# Binding a tRNA methyltransferase: a mixed helix and loop surface

A binder at this site has to cover greasy helical side chains while also accommodating charged residues and the polar backbone of a neighboring loop. The target is tRNA (guanine(46)-N(7))-methyltransferase from an unclassified Xanthomonadales bacterium, possibly just one domain of it, and the binder is a 63-residue miniprotein.

Target sequence: MRAHSKLITSAQQMIHPQLSARVLKHLRHDWQQPLHRATVTQFQRLLPILRTLDRPLLLDSGCGTGASTLTLANLHPGHWLIGVDQSALRLRRLAADGLGVHGNAILLRAELSSFWRLWVAAGWRAEKNYLLYPNPWPKAAQIGRRWHGHPVFPLLLQTAAQFELRSNWRLYVDEFALAASWLGAPVDAVAAVMIDAPLTPFERKYHDSGQTLWRVRIGAN

Starting binder: SEDKEKVKLIFPFNGEKIAVIADKKDLRLLFKNNEKAFKQGKLSFSWQKEFGEKVLKAYKKKQ

The predicted pose of the binder on its target:
């Protein structure tokens, strides 16, 4: 678990100078990489369930153990929560065979970029997509691994009507906000995460350490 | 050539100046993505509005 940890350190102290060039490149070119084969299989397991759901959908993208998905499901009884994570180890308690249903929460083992491509291609659009504490990839050379620098980014913004990104690295949040704004998404102010209702065990431990957690909301109108 | 000519769109963000370097194809894509939000007044912050205005102006100049 990367939730109990120190400040993110990086030599990069400003918005990455290549960010706009990367985002524009990804806008120009359809990403043609093969889909992750195991994720195609997993999406096929999910699809018939999705067709039976009678409530609006929320995504918890990169849900880790699924604890945040269960918390969100409890907070949103009028929605179905779909938590997605690639790690069999992290999901072992709530989705041991790669798919678990717990009340209004569904947990799926899948690789995120392929999952989002399949989701959009099948015509699904969540009300909100939560991106809670993605891998920060803090070295400047790693910009293409950050979701906003990744070829999937334009398609990621098609997965839901609204987005919430949370990170302990302010620069990641700022870069994500800029990239989303260039694609025309309305962006709310970056704000500190309030401690009264933590969504993840990471938030509780991290906030107890006295460090600020940041969030941005996108598409909120 | 004209379709390889680039413009530099500069706007403020969090105390730094951000540059987006865009050719004609980039401007068309940026305009398409931003036109709705800009015209409907959905942009809350001055830096978003300034970027949108610069895209619109640069796109019209290259028409």
């Amino acid at each position: 678990m990367r939730a109990h940890s120190k400040l993110i350190t990086s030599a990069q102290q400003m918005i990455h100078p290549q960010l706009s060039a990367r985002v524009l490149k990804h806008l120009r070119h359809d990403w043609q990489q093969p889909l992750h084969r195991a994720t195609v299989t997993q999406f096929q397991r999910l699809l018939p369930i999705l067709r039976t759901l009678d409530r609006p959908l929320l995504l918890d993208s990169g849900c880790g153990t699924g604890a945040s998905t269960l918390t969100l499901a409890n907070l949103h009884p009028g929605h179905w929560l779909i938590g997605v994570d690639q790690s069999a180890l992290r999901l072992r308690r709530l989705a041991a065979d790669g798919l678990g249903v717990h009340g209004n929460a569904i947990l799926l083992r899948a690789e995120l970029s392929s999952f989002w491509r399949l989701w959009v291609a099948a015509g699904w659009r969540a009300e909100k997509n939560y991106l809670l504490y993605p891998n920060p990839w803090p070295k400047a050379a790693q910009i293409g691994r950050r979701w906003h620098g990744h070829p999937v980014f334009p398609l990621l913004l098609q997965t839901a009507a609204q987005f919430e990104l949370r990170s302990n690295w302010r620069l990641y949040v700022d870069e994500f906000a800029l990239a989303a704004s260039w694609l025309g998404a309305p962006v709310d102010a970056v704000a500190a995460v309030m401690i009264d209702a933590p969504l993840t065990p990471f938030e509780r431990k991290y906030h107890d350490s006295g460090q600020t957690l940041w969030r941005v909301r996108i598409g909120a109108n | 050539s004209e379709d390889k000519e680039k413009v530099k769109l500069i706007f403020p963000f969090n105390g730094e100046k951000i540059a987006v370097i865009a050719d004609k194809k980039d401007l068309r894509l940026l305009f398409k993505n931003n036109e709705k939000a800009f015209k409907q007044g959905k942009l809350s912050f001055s830096w978003q509005k300034e970027f949108g205005e610069k895209v619109l102006k640069a796109y019209k100049k290259k028409q």

All structures and binding changes here come from computer prediction, and none is measured. Each round alters the parent, meaning the best design so far.

## The first strand and first helix

Round 1 puts F to L at position 11, in the binder's first strand. What follows? The variant is expected to be a much weaker binder. F11 rests against the target's L178 and W182, and with leucine the model cannot place the binder reliably. Hydrophobicity alone seems insufficient without the broad, flat ring.

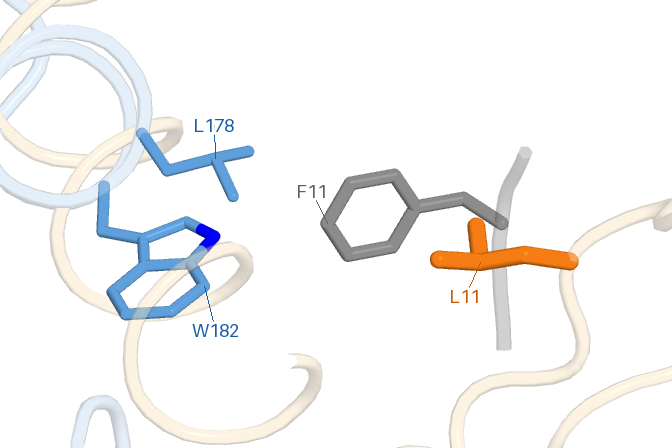
F to L at position 11, overlaid on the parent's pose near target L178 and W182, with the old side chain gray, the new one orange and the target's residues blue. Dashes in these pictures mark polar contacts in a single prediction; a bond that most other predictions lack is treated as absent in the text.

How does L to D at position 29, in the first helix, fare in round 2? The predicted effect is strongly negative. The binder's L29 lies against target L27 and R28, and the variant has no dependable docking arrangement. Aspartate could in principle pair with arginine, but probably cannot replace the nonpolar contact.

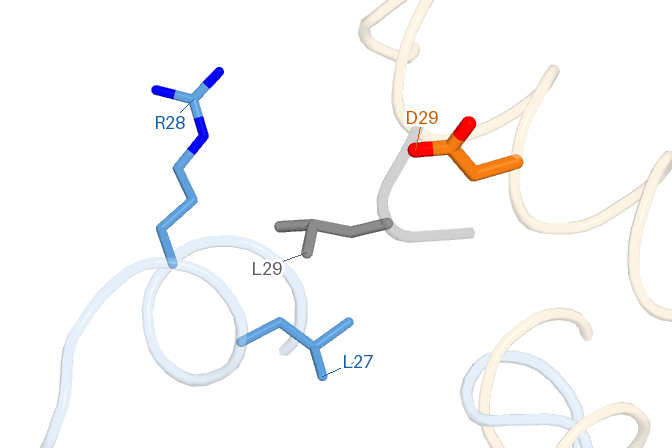
L to D at position 29, overlaid on the parent's pose beside target L27 and R28.

What about F to Y at position 11 in round 3? It ranks far lower, and its placement is uncertain. The ring survives, so the added hydroxyl may be too bulky or too polar for the space by target L178 and W182.

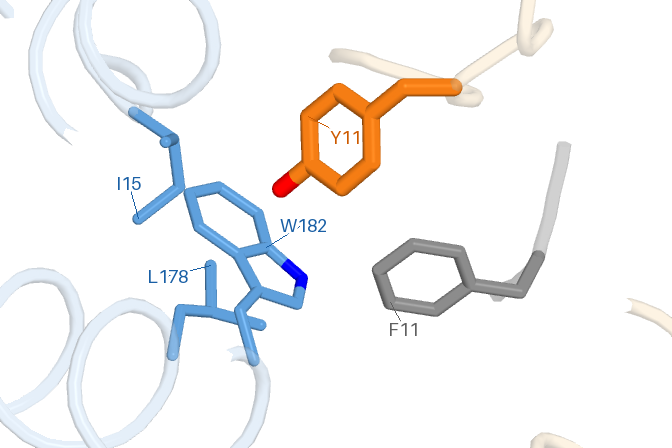
F to Y at position 11, overlaid on the parent's pose with target I15, L178 and W182.

Round 4 brings N to H at position 33, in the first helix. Does it matter? It is predicted to boost binding, and this variant becomes the parent. Asparagine touches only target L183, whereas histidine reaches L27 too, plausibly because its ring covers more of the leucine surface. The binder's Q48 also gains a hydrogen bond to the backbone of target V187.

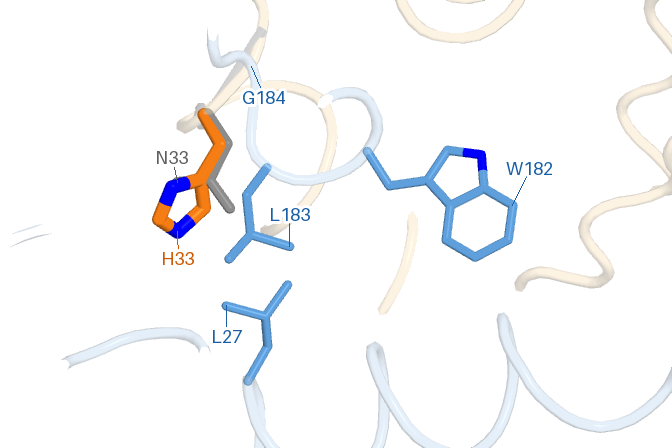
N to H at position 33, with target L27, W182, L183 and G184.

What happens when round 5 combines F to M at position 11 with K to Q at position 42? The pair is expected to hurt greatly, and no trustworthy complex emerges. The binder's loop residue K42 only grazes target P186, while F11 sits on the hydrophobic patch. Losing the ring is the likelier cause, though the replacements are not tested separately.

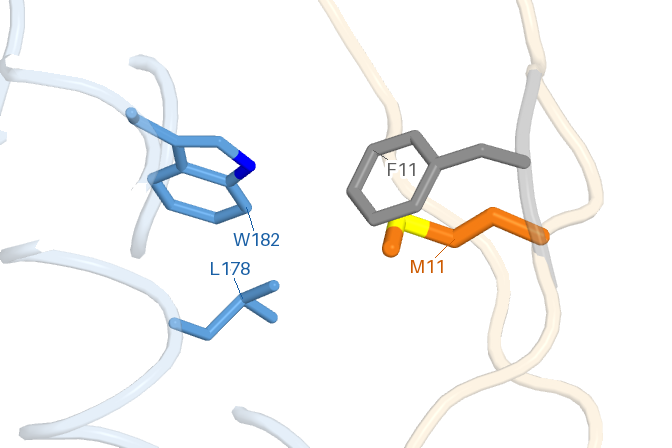
F to M at position 11, with target L178 and W182.

## The second helix and the loop before it

Where does Q to M at position 48, in the second helix, land in round 6? It ranks far below the parent. Glutamine touches target S181 and hydrogen bonds to the backbone of A185 and V187. Methionine lies against S181 and V187 but cannot replace those bonds, which probably explains the drop.

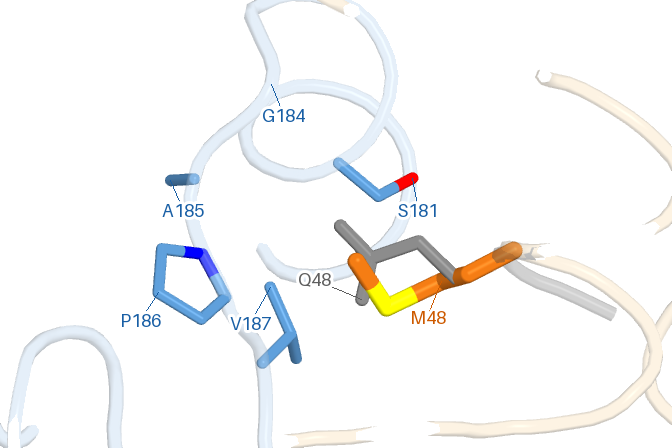
Q to M at position 48, with target S181 and the loop from G184 to V187.

Round 7 tries K to Y at position 42. What is the result? The predicted effect is negative. Light contact with target P186 gives way to tyrosine resting on target N221. The contacts do not explain the decline.

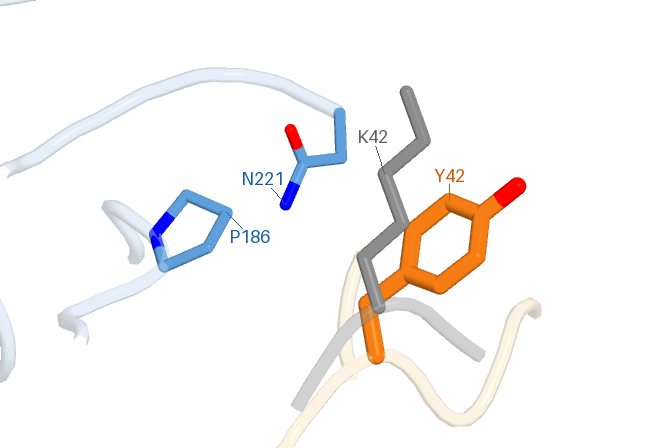
K to Y at position 42, with target P186 and N221.

## The face of the first helix

How do L to K at position 30 and A to Y at position 37 perform together in round 8? They are predicted to diminish binding sharply, leaving the binder's position unresolved. In the parent, L30 nestles against target L24 and W182, and A37 brushes target G184. Either a buried charge or a crowded tyrosine could be responsible.

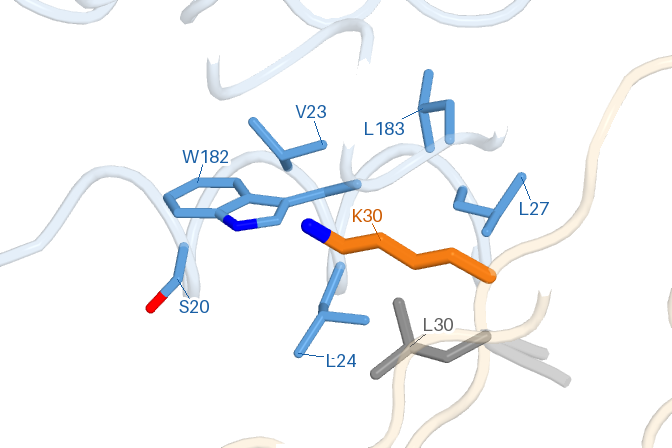
L to K at position 30, with target S20, V23, L24, L27, W182 and L183.

In round 9, what comes of D to E at position 26? A much weaker binder is expected. D26 touches target L24 and forms a salt bridge with target R28, while the variant cannot be docked with confidence. The charge is unchanged, suggesting that side-chain length matters here.

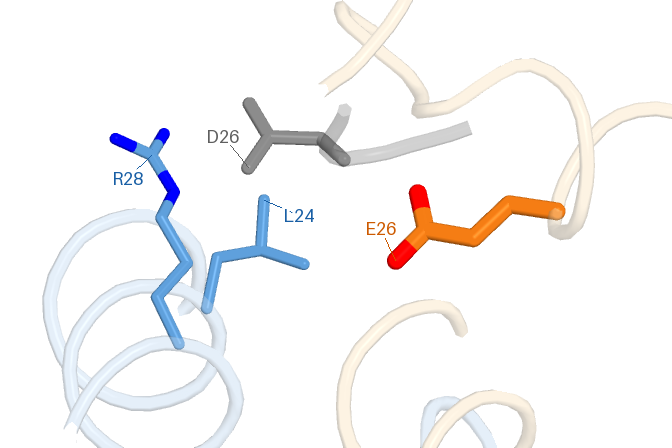
D to E at position 26, overlaid on the parent's pose near target L24 and R28.

And L to N at position 30, in round 10? This replacement is expected to hurt badly, again with no reliable placement. Asparagine is close to leucine in size but polar. As the lysine variant also suggests, target L24 and W182 seem to need a nonpolar partner.

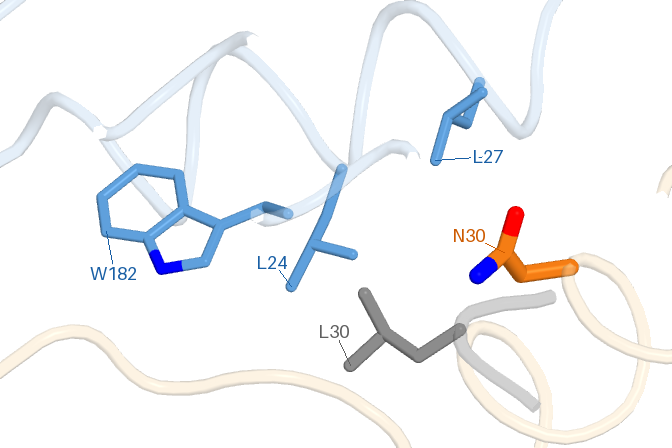
L to N at position 30, overlaid on the parent's pose with target L24, L27 and W182.

## Opposite the target's loop

Round 11 pairs S to K at position 44 with F to L at position 45, both in the binder's loop. How does it compare? It ranks higher, and both replacements carry forward. Serine skims target V187, whereas lysine lies along target D188 and forms a salt bridge with it. L45 keeps phenylalanine's contacts with target V187, D188 and A189, although the binder's I18 loses touch with target L178. The charge pair is a plausible benefit, but this round cannot divide the credit.

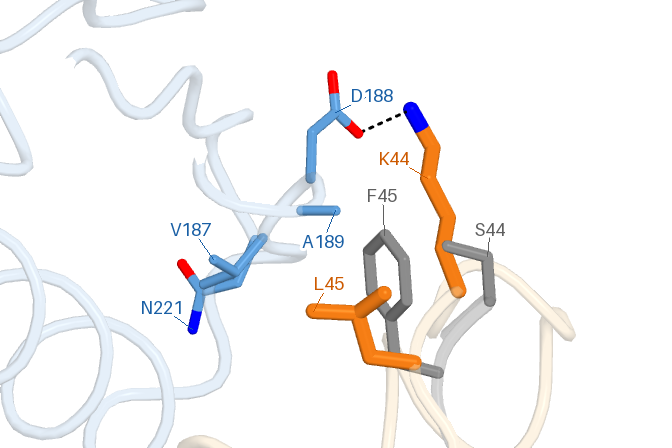
S to K at position 44 and F to L at position 45, with target V187, D188, A189 and N221.

What does Q to M at position 48 do on this parent, in round 12? The predicted effect is strongly negative. Methionine holds no steady target contact, so the backbone hydrogen bonds disappear. The binder's I18 regains target L178, but K44 loses its salt bridge and L45 leaves target V187 and D188. Q48 appears to anchor the neighboring loop.

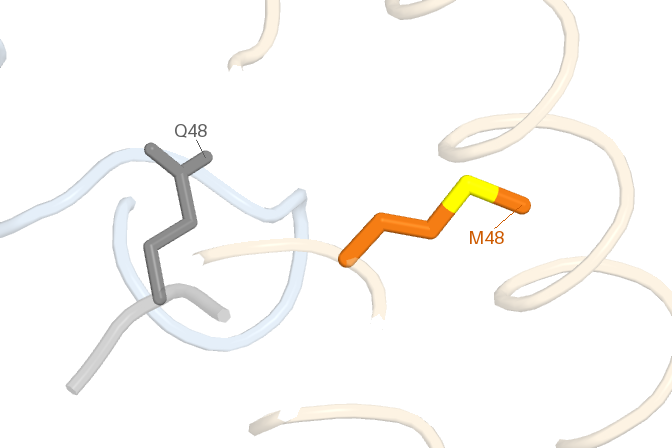
Q to M at position 48, with the parent laid onto the variant's pose and no target residue near enough to draw.

## Around the rim of the hydrophobic patch

Round 13 introduces N to Q at position 34, in the first helix. What is the effect? The variant is expected to be a stronger binder and takes over as parent. Asparagine hydrogen bonds to the backbone of target W182, and the longer glutamine reaches that of S181 as well. The binder's A37 also settles against target G184, and its Q40 against target N221, suggesting a closer fit for the helix.

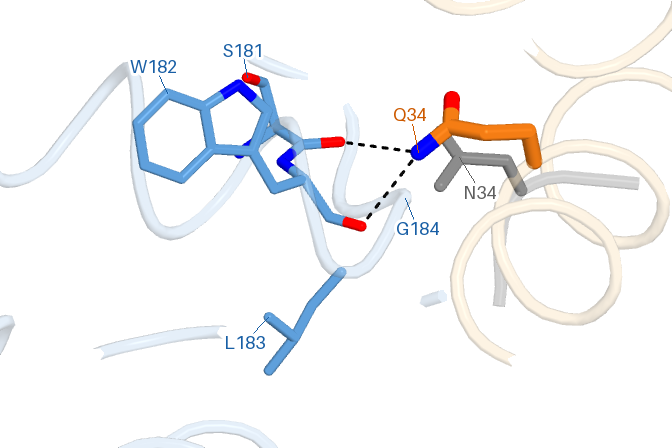
N to Q at position 34, with target S181, W182, L183 and G184.

How does L to F at position 45 turn out in round 14? Restoring phenylalanine is predicted to diminish binding. Both side chains touch target V187, D188 and A189, and the variant even adds contact between binder E16 and target M14, so the contacts offer no explanation. The result does suggest that leucine contributed in round 11.

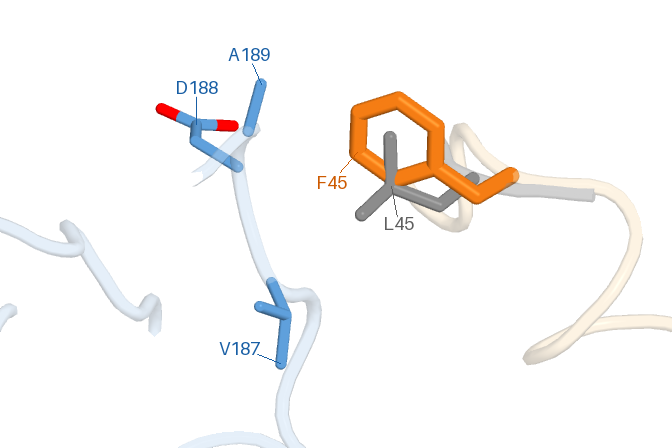
L to F at position 45, with target V187, D188 and A189.

What of L to I at position 29 with K to R at position 36, in round 15? The variant ranks about level with the parent, which stays. Isoleucine preserves contact with target L27 and R28, consistent with a need for nonpolar bulk. Arginine only brushes target L183 and N221, giving up lysine's hydrogen bond to the N221 backbone, and binder H33 loses target L27. These losses may be minor or offset.

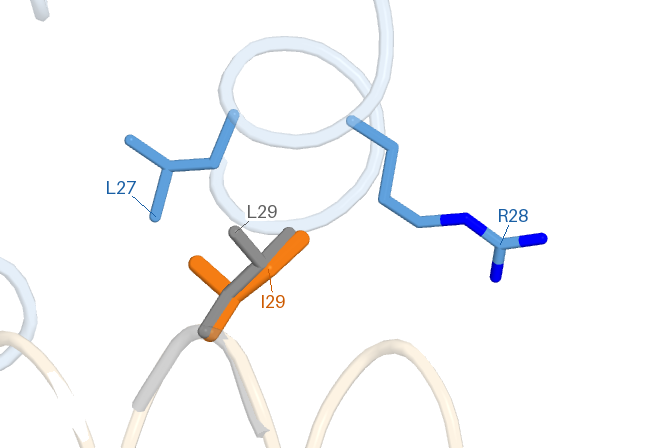
L to I at position 29, with target L27 and R28.

Does N to H at position 14, in the loop between the binder's strands, change things in round 16? The predicted effect is essentially neutral, and the parent is kept. Asparagine's hydrogen bond to target D174 gives way to faint contact with R170 and D174. Binder F13 gains target I15, while binder K25 loses target R28. That hydrogen bond seems dispensable.

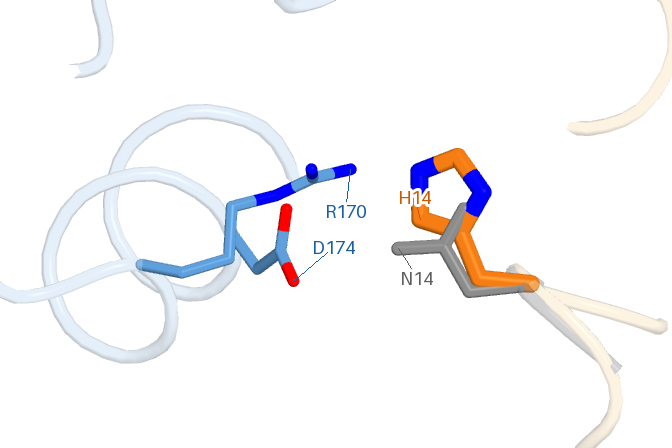
N to H at position 14, with target R170 and D174.

Round 17 makes L to G at position 43, in the binder's loop. What results? It is expected to hurt. Leucine rests on target P186, which glycine hardly reaches. Binder F13 and E16 gain target I15 and M14, respectively, but Q40 loses contact with target N221 and K44 no longer lies along target D188. Lost packing and a more flexible loop are both plausible causes.

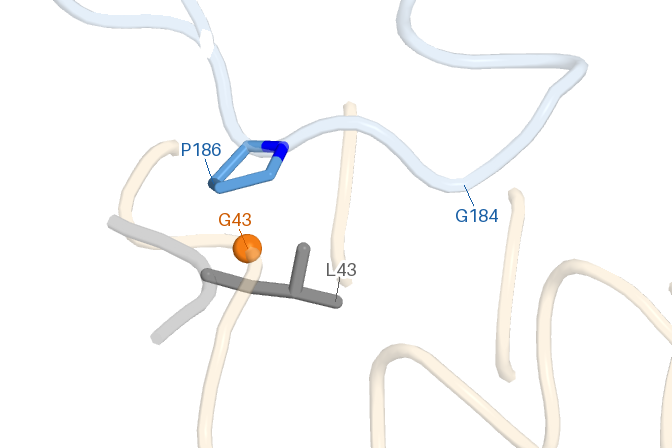
L to G at position 43, with target G184 and P186.

## What this target wants

The best design is that of round 13, carrying the H33, Q34, K44 and L45 replacements. It ranks far higher than the start, and its interface is predicted with confidence.

Final binder: SEDKEKVKLIFPFNGEKIAVIADKKDLRLLFKHQEKAFKQGKLKLSWQKEFGEKVLKAYKKKQ

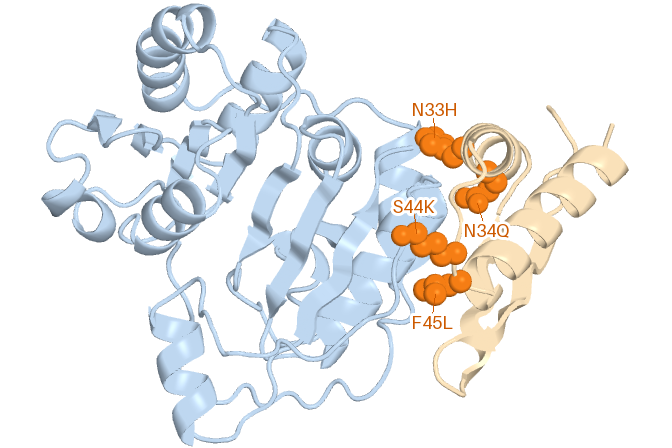
The final complex, with the target pale blue, the binder pale orange and side chains that differ from the start as orange spheres.

The predictions favor a nonpolar center over the target's L24, L27, L178 and W182: phenylalanine at binder position 11, leucine at 30, and leucine or apparently isoleucine at 29, with histidine at 33 extending the cover to target L183. Around it, they favor glutamines at binder positions 34 and 48 to hydrogen bond with the target backbone, and aspartate at 26 to meet target R28. In the binder's loop, leucines at 43 and 45 are preferred against the target stretch from P186 to A189, while lysine at 44 suits target D188 but is never tested alone. Binder positions 14 and 36 look more forgiving.

The predictions argue against polar groups at binder positions 11, 29 and 30, dropping the ring at 11, lengthening the acid at 26 and losing the amide at 48. In the loop, they disfavor tyrosine at 42, glycine at 43 and phenylalanine at 45.